Designing a minibinder against a universal stress protein

Look first at a phenylalanine on one of our target's helices, where several greasy side chains of the binder converge. The target is a universal stress protein from Verrucomicrobiota, and the binder has 65 residues.

Target sequence: METKQPLTSSLALNRILVPVDFSGFSSKAVRYAVRFAEQFGATLYLLYVLERSSFITGTDGVVITLPEGQMMNTTKTKLAAFAAEEIKEPVPVHTEVRIGRPYEEVINLAREMQVDLIIIATHGYTGLKHVFLGSTAELVVRHAPCPVLVVREKEHEFIAE

Starting binder: SDEEKERYKRIARVLKEMAEELEKELENSGDEEAKREVKDLLFMADFFEGMAENAEKNGRFVWIV

In silico complex, binder last:
Amino acid sequence: METKQPLTSSLALNRILVPVDFSGFSSKAVRYAVRFAEQFGATLYLLYVLERSSFITGTDGVVITLPEGQMMNTTKTKLAAFAAEEIKEPVPVHTEVRIGRPYEEVINLAREMQVDLIIIATHGYTGLKHVFLGSTAELVVRHAPCPVLVVREKEHEFIAE
Amino acid sequence: SDEEKERYKRIARVLKEMAEELEKELENSGDEEAKREVKDLLFMADFFEGMAENAEKNGRFVWIV
């Protein structure tokens, strides 16, 4: 058998959404998601969101609008390569590229696919009083239709002294 | 609900039992991959313990790690 028998299939986790930005932090979120997928037989959905500002560039007051179709195709290829590199385990993986505001598209896809868990990376800071989340993670946490696991850079002080 | 709470507790218990069984095997080998698997199972068990606690509060669960 290629994978473990799901521990609690449809009763626990069937679909896990992982927003990615190709950074090492999003790679970390993918690692958490793979472990859950292996254990519960869940399908992973990796989502990259192209912000509308990504199609607009310019210098010295000249605005240039980039071709949407080419940007989309290039991004889909990059996301597929990212998924193939980051996920070697035999878990079901789907990749998705959307255009819009990152948190809105994350929430939209989570609703459309009835996602059971969102695992999202952040550059969050762990202070003595607060966890500081980036704006996308904060908005996802606030609006998610399902549980959210937020994965931070694990840099709270292991101060031996 | 009480049913969801007990389901999440049961999942957490099963994951802990799996980790304990794997730890018995480690006493014979010291396998580093097995040590990581134990940590992963316990991490996921902690997640479901949090889900169980949140079921009492009737709120959306957010876990920050």

That phenylalanine is the target's F36. With its neighbours Y32 and F40, it meets the binder's second helix. The binder's first helix lies against the target's N-terminal loop, and its tail pairs with the target's strand from V148 to V151.

All the structures here are computed, and every rise or fall in binding is a prediction that no measurement has confirmed. Each candidate adds mutations to the reference, meaning the best design so far. Mutated positions always belong to the binder.

1. We begin with M to R at position 18, E to V at 21 and M to I at 44. M18 grazes the target's K4, L7 and Q39, E21 has no lasting contact, and M44 lies on the target's R35, F36 and Q39. Evaluated together, these mutations help predicted binding, and the candidate becomes the reference. R18 hydrogen-bonds to the backbone of the target's Q5 and rests on its L7, while V21 stays uninvolved. I44 trades the target's R35 for F40, plausibly a better partner for a hydrocarbon, but we cannot divide up the credit.

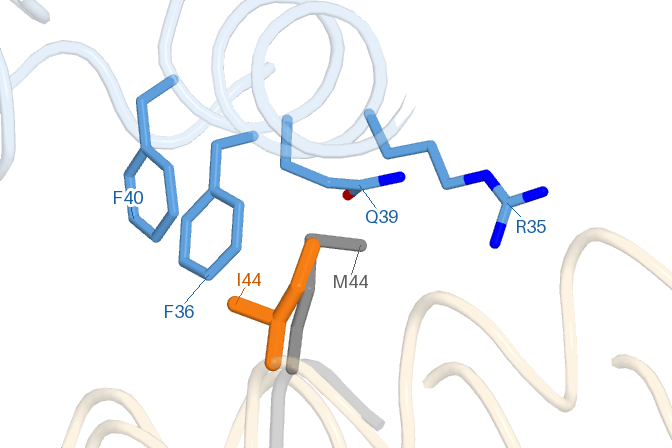
M to I at position 44 beside the target's R35, F36, Q39 and F40, with the old side chain gray, the new one orange and target residues blue, as in every close-up. The close-ups each come from a single predicted structure, whose polar contacts are dashed; the discussion ignores those that don't recur across predictions.

2. Next come W to Y at position 63 and I to M at 64. W63 pairs with the target's backbone at V148 and V150 and covers L149, while I64 touches the target's F132, V150 and R152. The prediction: binding deteriorates versus the reference. Y63 does everything the tryptophan did, but M64 keeps only the target's V150. That makes the flexible methionine the likelier culprit.

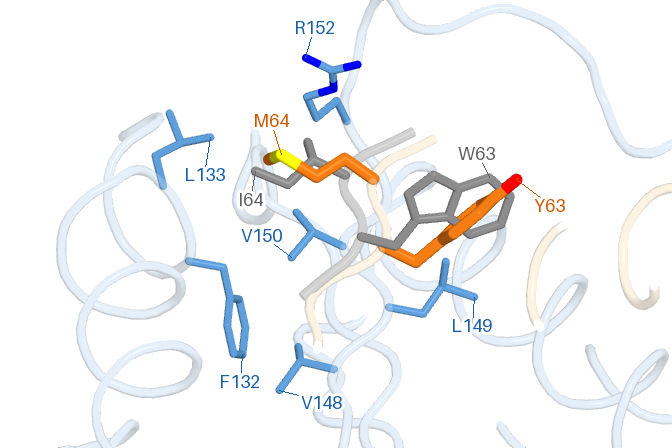
The mutations at 63 and 64, with the target's F132, L133, V148, L149, V150 and R152.

3. Now we pair W to Y at position 63 with M to I at 51. W63 sits on the target's strand, and M51 on its P147. Basically, this pushes predicted binding upward, and both mutations are carried forward. Both positions keep their partners, while the binder's Y8 gains the target's P147 and the binder's F47 gains L149. Packing may be snugger around the proline, and the result supports our suspicion of methionine at 64.

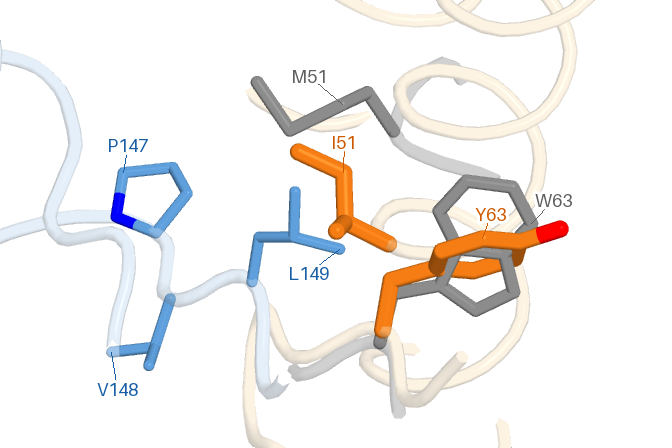
W to Y at 63 and M to I at 51, with the target's P147, V148 and L149.

4. Take L to A at position 22 and F to V at 47. L22 has no regular partner, and F47 touches the target's F36, L117 and L149. The pair is predicted to help binding and joins the reference. A22 makes no steady contact, and V47 gives up the target's L117. But the binder's F48 now reaches the target's F36, and the binder's E37 hydrogen-bonds to Q39. Perhaps removing bulk lets the helix settle.

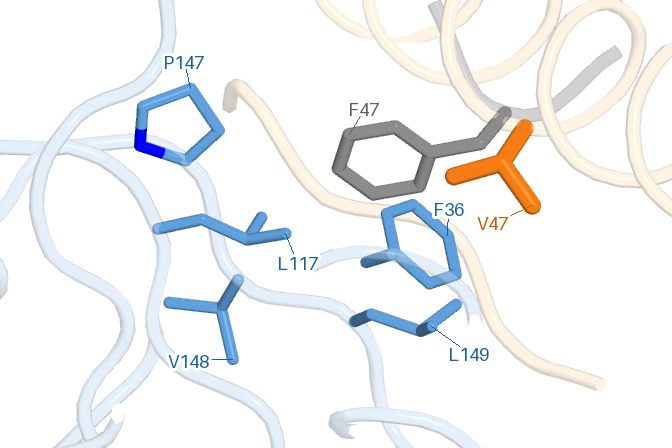
F to V at 47, with the target's F36, L117, P147, V148 and L149.

5. Here we have R to N at position 7 and E to H at 37. R7 hydrogen-bonds to the target's backbone at S10 and A12, and E37 has a salt bridge to the target's K4 and a hydrogen bond to Q39. The computed result: binding deteriorates sharply. N7 holds nothing steadily, and H37 keeps only the bond to Q39. Both polar ties to the target's N-terminal loop disappear together, which may explain the drop.

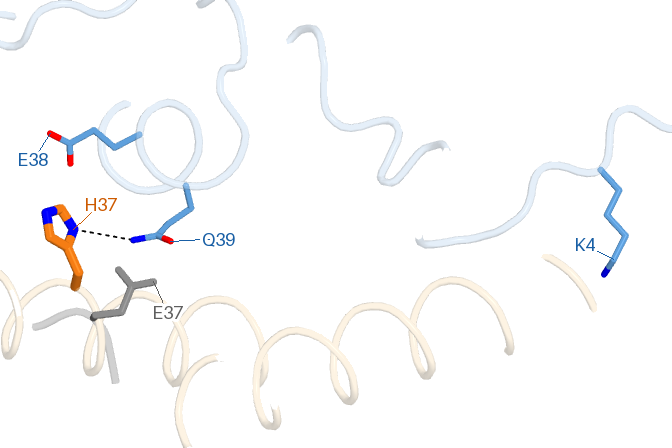
E to H at 37, with the target's K4, E38 and Q39.

6. Consider I to R at position 11 and I to T at 64. I11 nestles against the target's L11 and F40, and I64 against its V150 and R152. Basically, these push predicted binding far downward. R11 bonds to the target's backbone at L11 and A12 but leaves F40, and the binder's R7 loses its bond to A12. T64 keeps the same neighbours. New hydrogen bonds apparently fail to repay the loss of nonpolar surface.

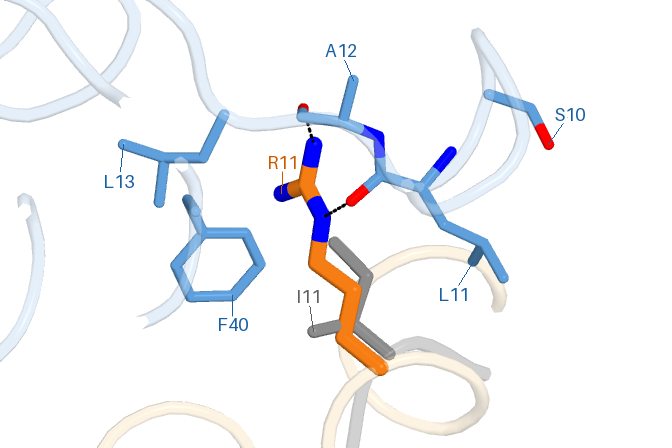
I to R at 11, with the target's S10, L11, A12, L13 and F40.

7. This candidate has F to E at position 48 and V to I at 65. F48 lies among the target's L13, F36 and F40. V65 touches the target's Y32, L149 and V151 and pairs with its backbone. Evaluation predicts that the pair hurts binding badly. No reliable bound structure emerges, so we have no new contacts to read. A carboxylate in that oily patch is the natural suspect, though the larger isoleucine may contribute.

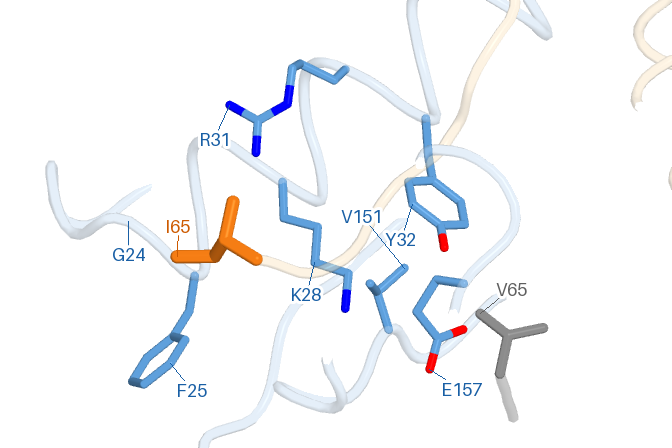
V to I at 65, laid onto the reference's pose, with the target's G24, F25, K28, R31, Y32, V151 and E157.

8. We turn to I to Q at position 44 and Y to E at 63. I44 covers the target's F36, Q39 and F40, and Y63 covers its L149. The forecast: binding falls far below the reference. The binder cannot be placed with confidence. Both mutations bring polar groups to nonpolar surfaces, where shedding water is probably costly.

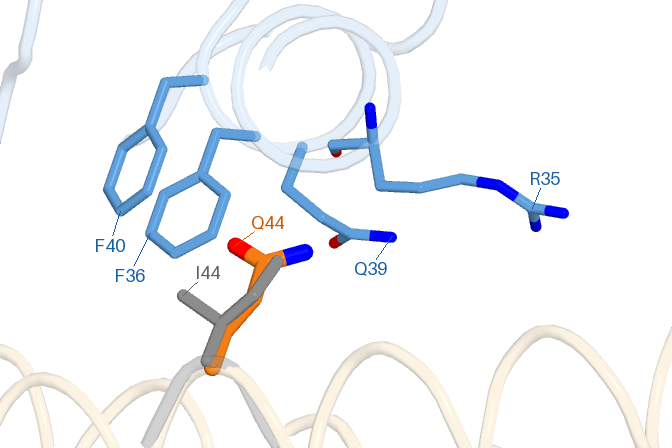
I to Q at 44, laid onto the reference's pose, with the target's R35, F36, Q39 and F40.

9. Now for I to L at position 44, R to Y at 60 and Y to W at 63. I44 touches the target's F36, Q39 and F40, R60 sits near the like-charged R142, and Y63 rests on L149. Basically, the trio pushes predicted binding downward. Y60 leans on the target's V141 and R142, and W63 matches the tyrosine's contacts. But L44 misses the target's F40, and the binder's E37 loses its salt bridge. Side-chain shape at 44 may matter, though nothing isolates it.

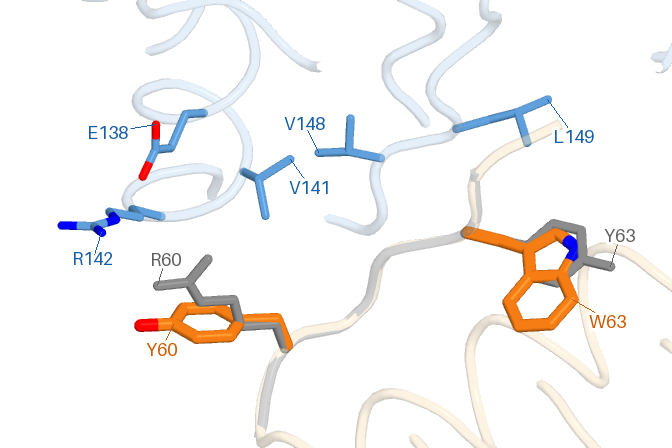
Y to W at 63 and R to Y at 60, with the target's E138, V141, R142, V148 and L149.

10. Try E to R at position 37 and I to M at 44. E37 engages the target's K4 and Q39, and I44 its F36, Q39 and F40. The pair is predicted neither to help nor to hurt binding, so the reference stays. R37 finds no stable partner. M44 shifts from the target's F40 to R35, while the binder's L15 picks up F40, perhaps compensating. The salt bridge therefore looks dispensable, and isoleucine is not the only workable residue at 44.

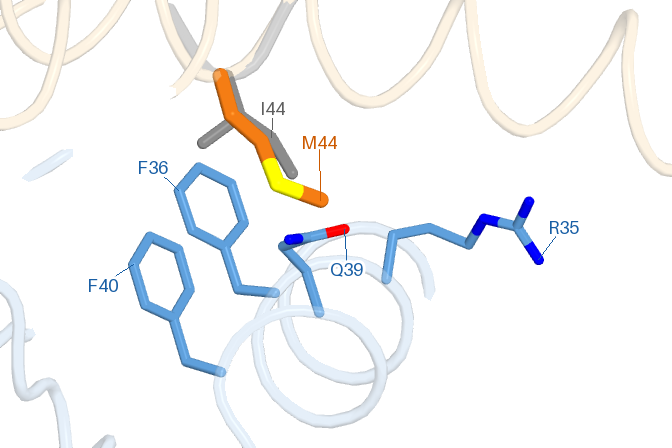
I to M at 44, with the target's R35, F36, Q39 and F40.

11. The mutations here are R to Q at position 18 and F to L at 43. R18 rests on the target's L7, and F43 spans its Y32 and F36. The prediction: binding weakens against the reference. Q18 loses its hold, and L43 reaches only the target's Y32. Both replacements are smaller, and may simply be too short to cover the same surface.

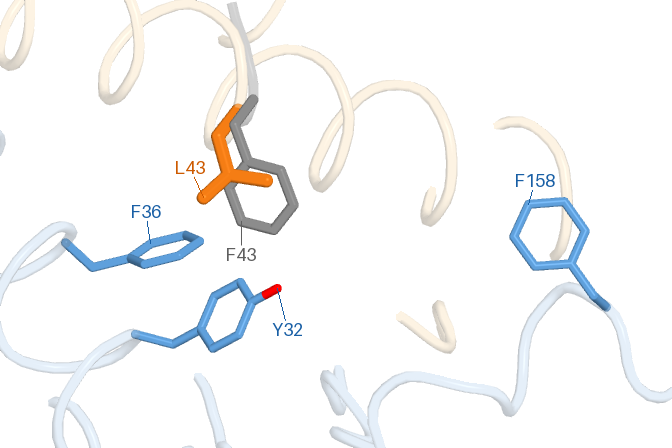
F to L at 43, with the target's Y32, F36 and F158.

12. We combine R to N at position 7 with K to Q at 39. R7 bonds to the target's backbone at S10 and A12, while the binder's K39 has no lasting contact. Basically, predicted binding goes down. N7 merely brushes the target's L11, and position 39 remains uninvolved. This points fairly directly to arginine's long reach and hydrogen bonds, and suggests that their loss explains part of candidate 5.

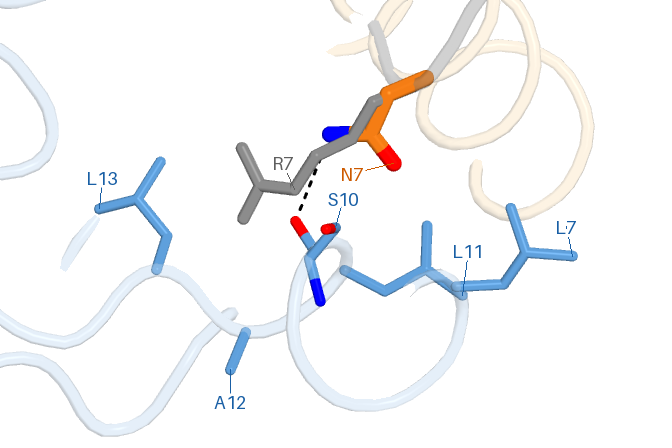
R to N at 7, with the target's L7, S10, L11, A12 and L13.

13. Next are E to R at position 4 and R to L at 60. E4 has no regular partner, and R60 is close to the target's R142. In the calculation, these neither help nor hurt binding, and we keep the reference. R4 skims the target's P145 to P147, and L60 settles on its V141. Removing a like-charge pairing brings no evident reward, possibly because water already screens it.

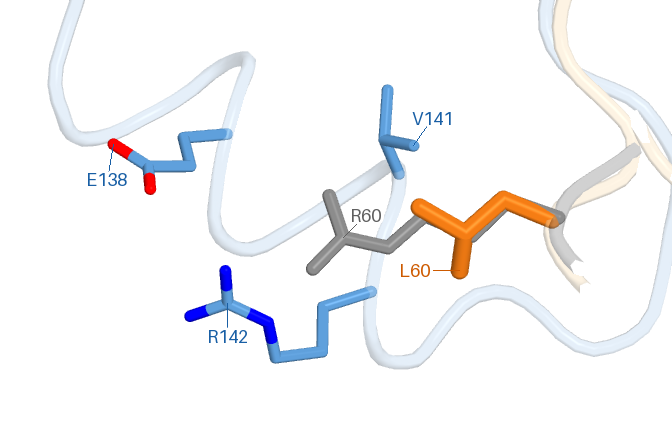
R to L at 60, with the target's E138, V141 and R142.

14. This candidate carries F to M at position 48, I to V at 51 and F to V at 61. F48 contacts the target's L13, F36 and F40. I51 and F61 both press on its P147, and F61 also pairs with the backbone of V148. The computed outcome: binding deteriorates severely. No trustworthy arrangement of the complex appears. All three replacements are nonpolar but smaller, so the interface probably needs volume as well as greasiness.

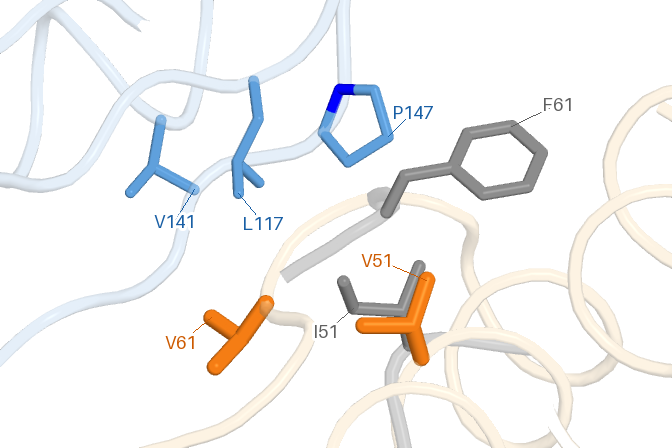
F to V at 61 and I to V at 51, laid onto the reference's pose, with the target's L117, V141 and P147.

15. Take I to H at position 11, L to M at 41 and Y to A at 63. I11 touches the target's L11 and F40, L41 its Q39, and Y63 its L149. Basically, these push predicted binding steeply downward. H11 loses the target's F40, M41 hardly reaches Q39, and A63 keeps the strand pairing but uncovers L149. The binder's R7 also loses its backbone bonds. Strand pairing apparently cannot make up for so much lost side-chain contact.

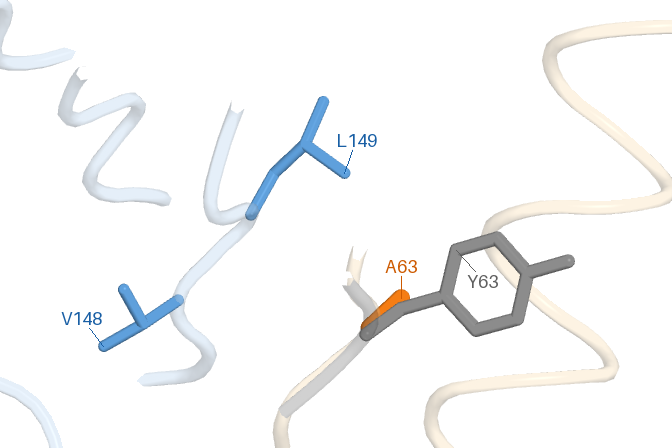
Y to A at 63, with the target's V148 and L149.

16. Now we have R to K at positions 7 and 60, and F to Y at 43. R7 bonds to the target's S10 and A12, R60 neighbours its R142, and F43 lies on its Y32 and F36. The set is predicted to hurt binding. Both lysines only graze the target, and Y43 loses F36. Positive charge alone seems insufficient at 7, where arginine's forked tip can donate more hydrogen bonds, though the tyrosine may share the blame.

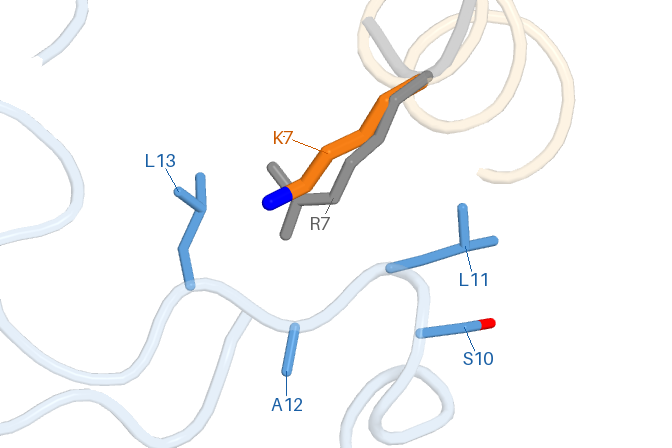
R to K at 7, with the target's S10, L11, A12 and L13.

17. Consider R to S at position 18 and V to L at 62. R18 leans on the target's L7, and V62 on its V141 and V148. The prediction: binding drops well below the reference. L62 adds the target's V150, but S18 has no steady contact. The binder's I11 also slips off the target's F40, and the binder's E37 loses both partners. Lost support at 18 or crowding at 62 could be shifting the helices.

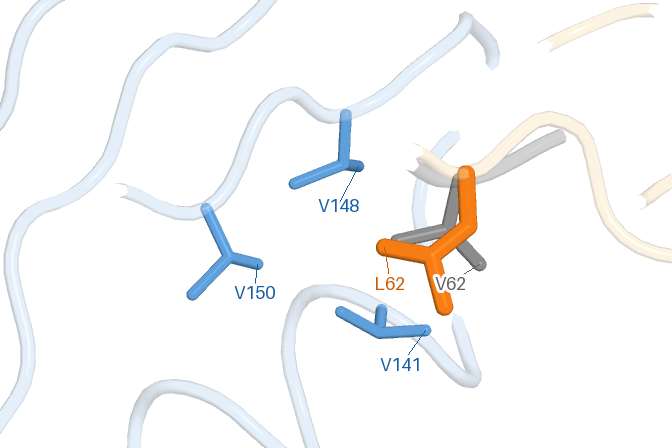
V to L at 62, with the target's V141, V148 and V150.

18. We look at Y to S at position 63 and V to K at 65. Between them, Y63 and V65 pair with the target's backbone at V148, V150 and R152 and touch its Y32, L149 and V151. Basically, predicted binding plunges. S63 now hydrogen-bonds to the target's R152, and K65 meets its Y32 and E155. The binder's R60 takes over from F61 in pairing with V148. The strand has slipped out of register, probably because its nonpolar anchors are gone.

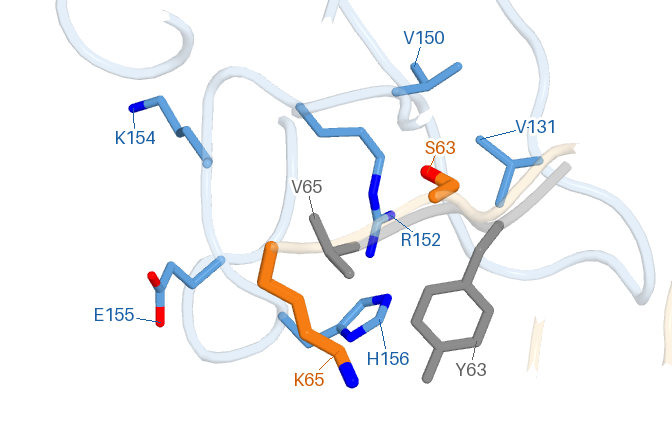
V to K at 65 and Y to S at 63, with the old binder laid onto the new pose beside the target's V131, V150, R152, K154, E155 and H156.

19. Here are D to E at position 40 and V to I at 62. D40 forms a salt bridge with the target's R35, near its E38, and V62 touches the target's V141 and V148. Evaluation predicts that the pair hurts binding. E40 keeps the bridge and adds packing on the target's R35 and F158. I62 trades the target's V148 for V150, and the binder's E37 loses Q39. These contacts do not clearly explain the decline, though both enlargements at 62 accompany losses.

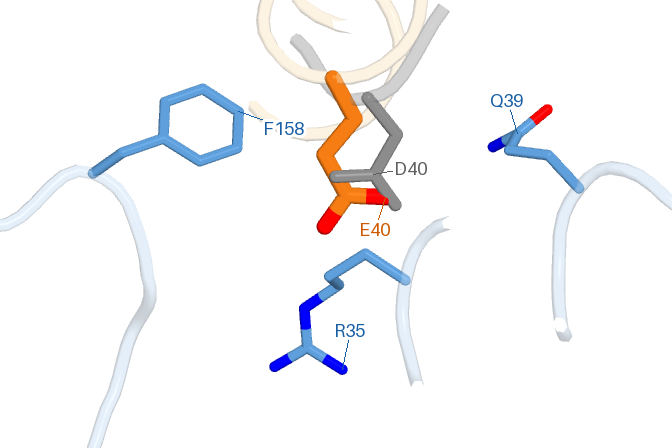
D to E at 40, with the target's R35, Q39 and F158.

The best design overall is candidate 4. It is predicted to bind far better than the start, with a confidently modelled interface, and it carries R18, V21, A22, I44, V47, I51 and Y63.

Final binder: SDEEKERYKRIARVLKERAEVAEKELENSGDEEAKREVKDLLFIADVFEGIAENAEKNGRFVYIV

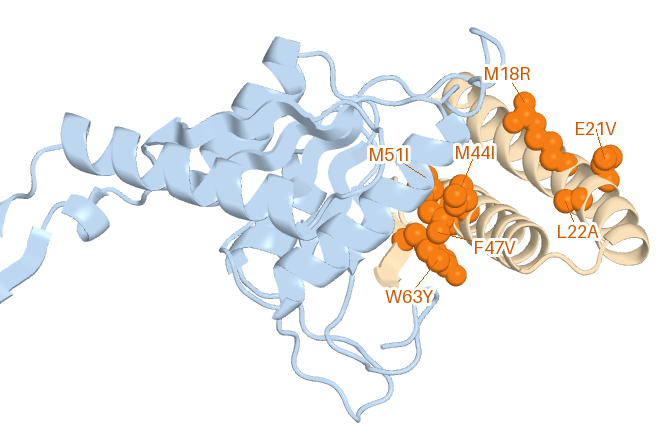
The final complex, with the target pale blue, the binder pale orange and side chains that differ from the start as orange spheres.

So what does this target want? Since the mutations come in groups, any rule for a single position is an inference. The predictions favor close nonpolar packing around the target's F36 and F40. On the binder, that means phenylalanine at 43 and 48, isoleucine at 11, isoleucine or perhaps methionine at 44, and a compact valine at 47.

They also favor a binder strand held in register along the target's V148 to R152, with valine at 62 and 65, an aromatic ring at 63 and isoleucine at 64. Just before it, the binder's I51 and F61 cover the target's P147. Arginines at binder positions 7 and 18 hold the target's N-terminal loop, and the binder's D40 pairs with the target's R35, while positions 4, 37 and 60 appear more forgiving.

The predictions argue against polar or charged side chains at binder positions 11, 44, 48, 63 and 65, except for the tyrosine at 63. They also discourage shortening those two arginines, enlarging 62, or shrinking 48, 51 and 61 together.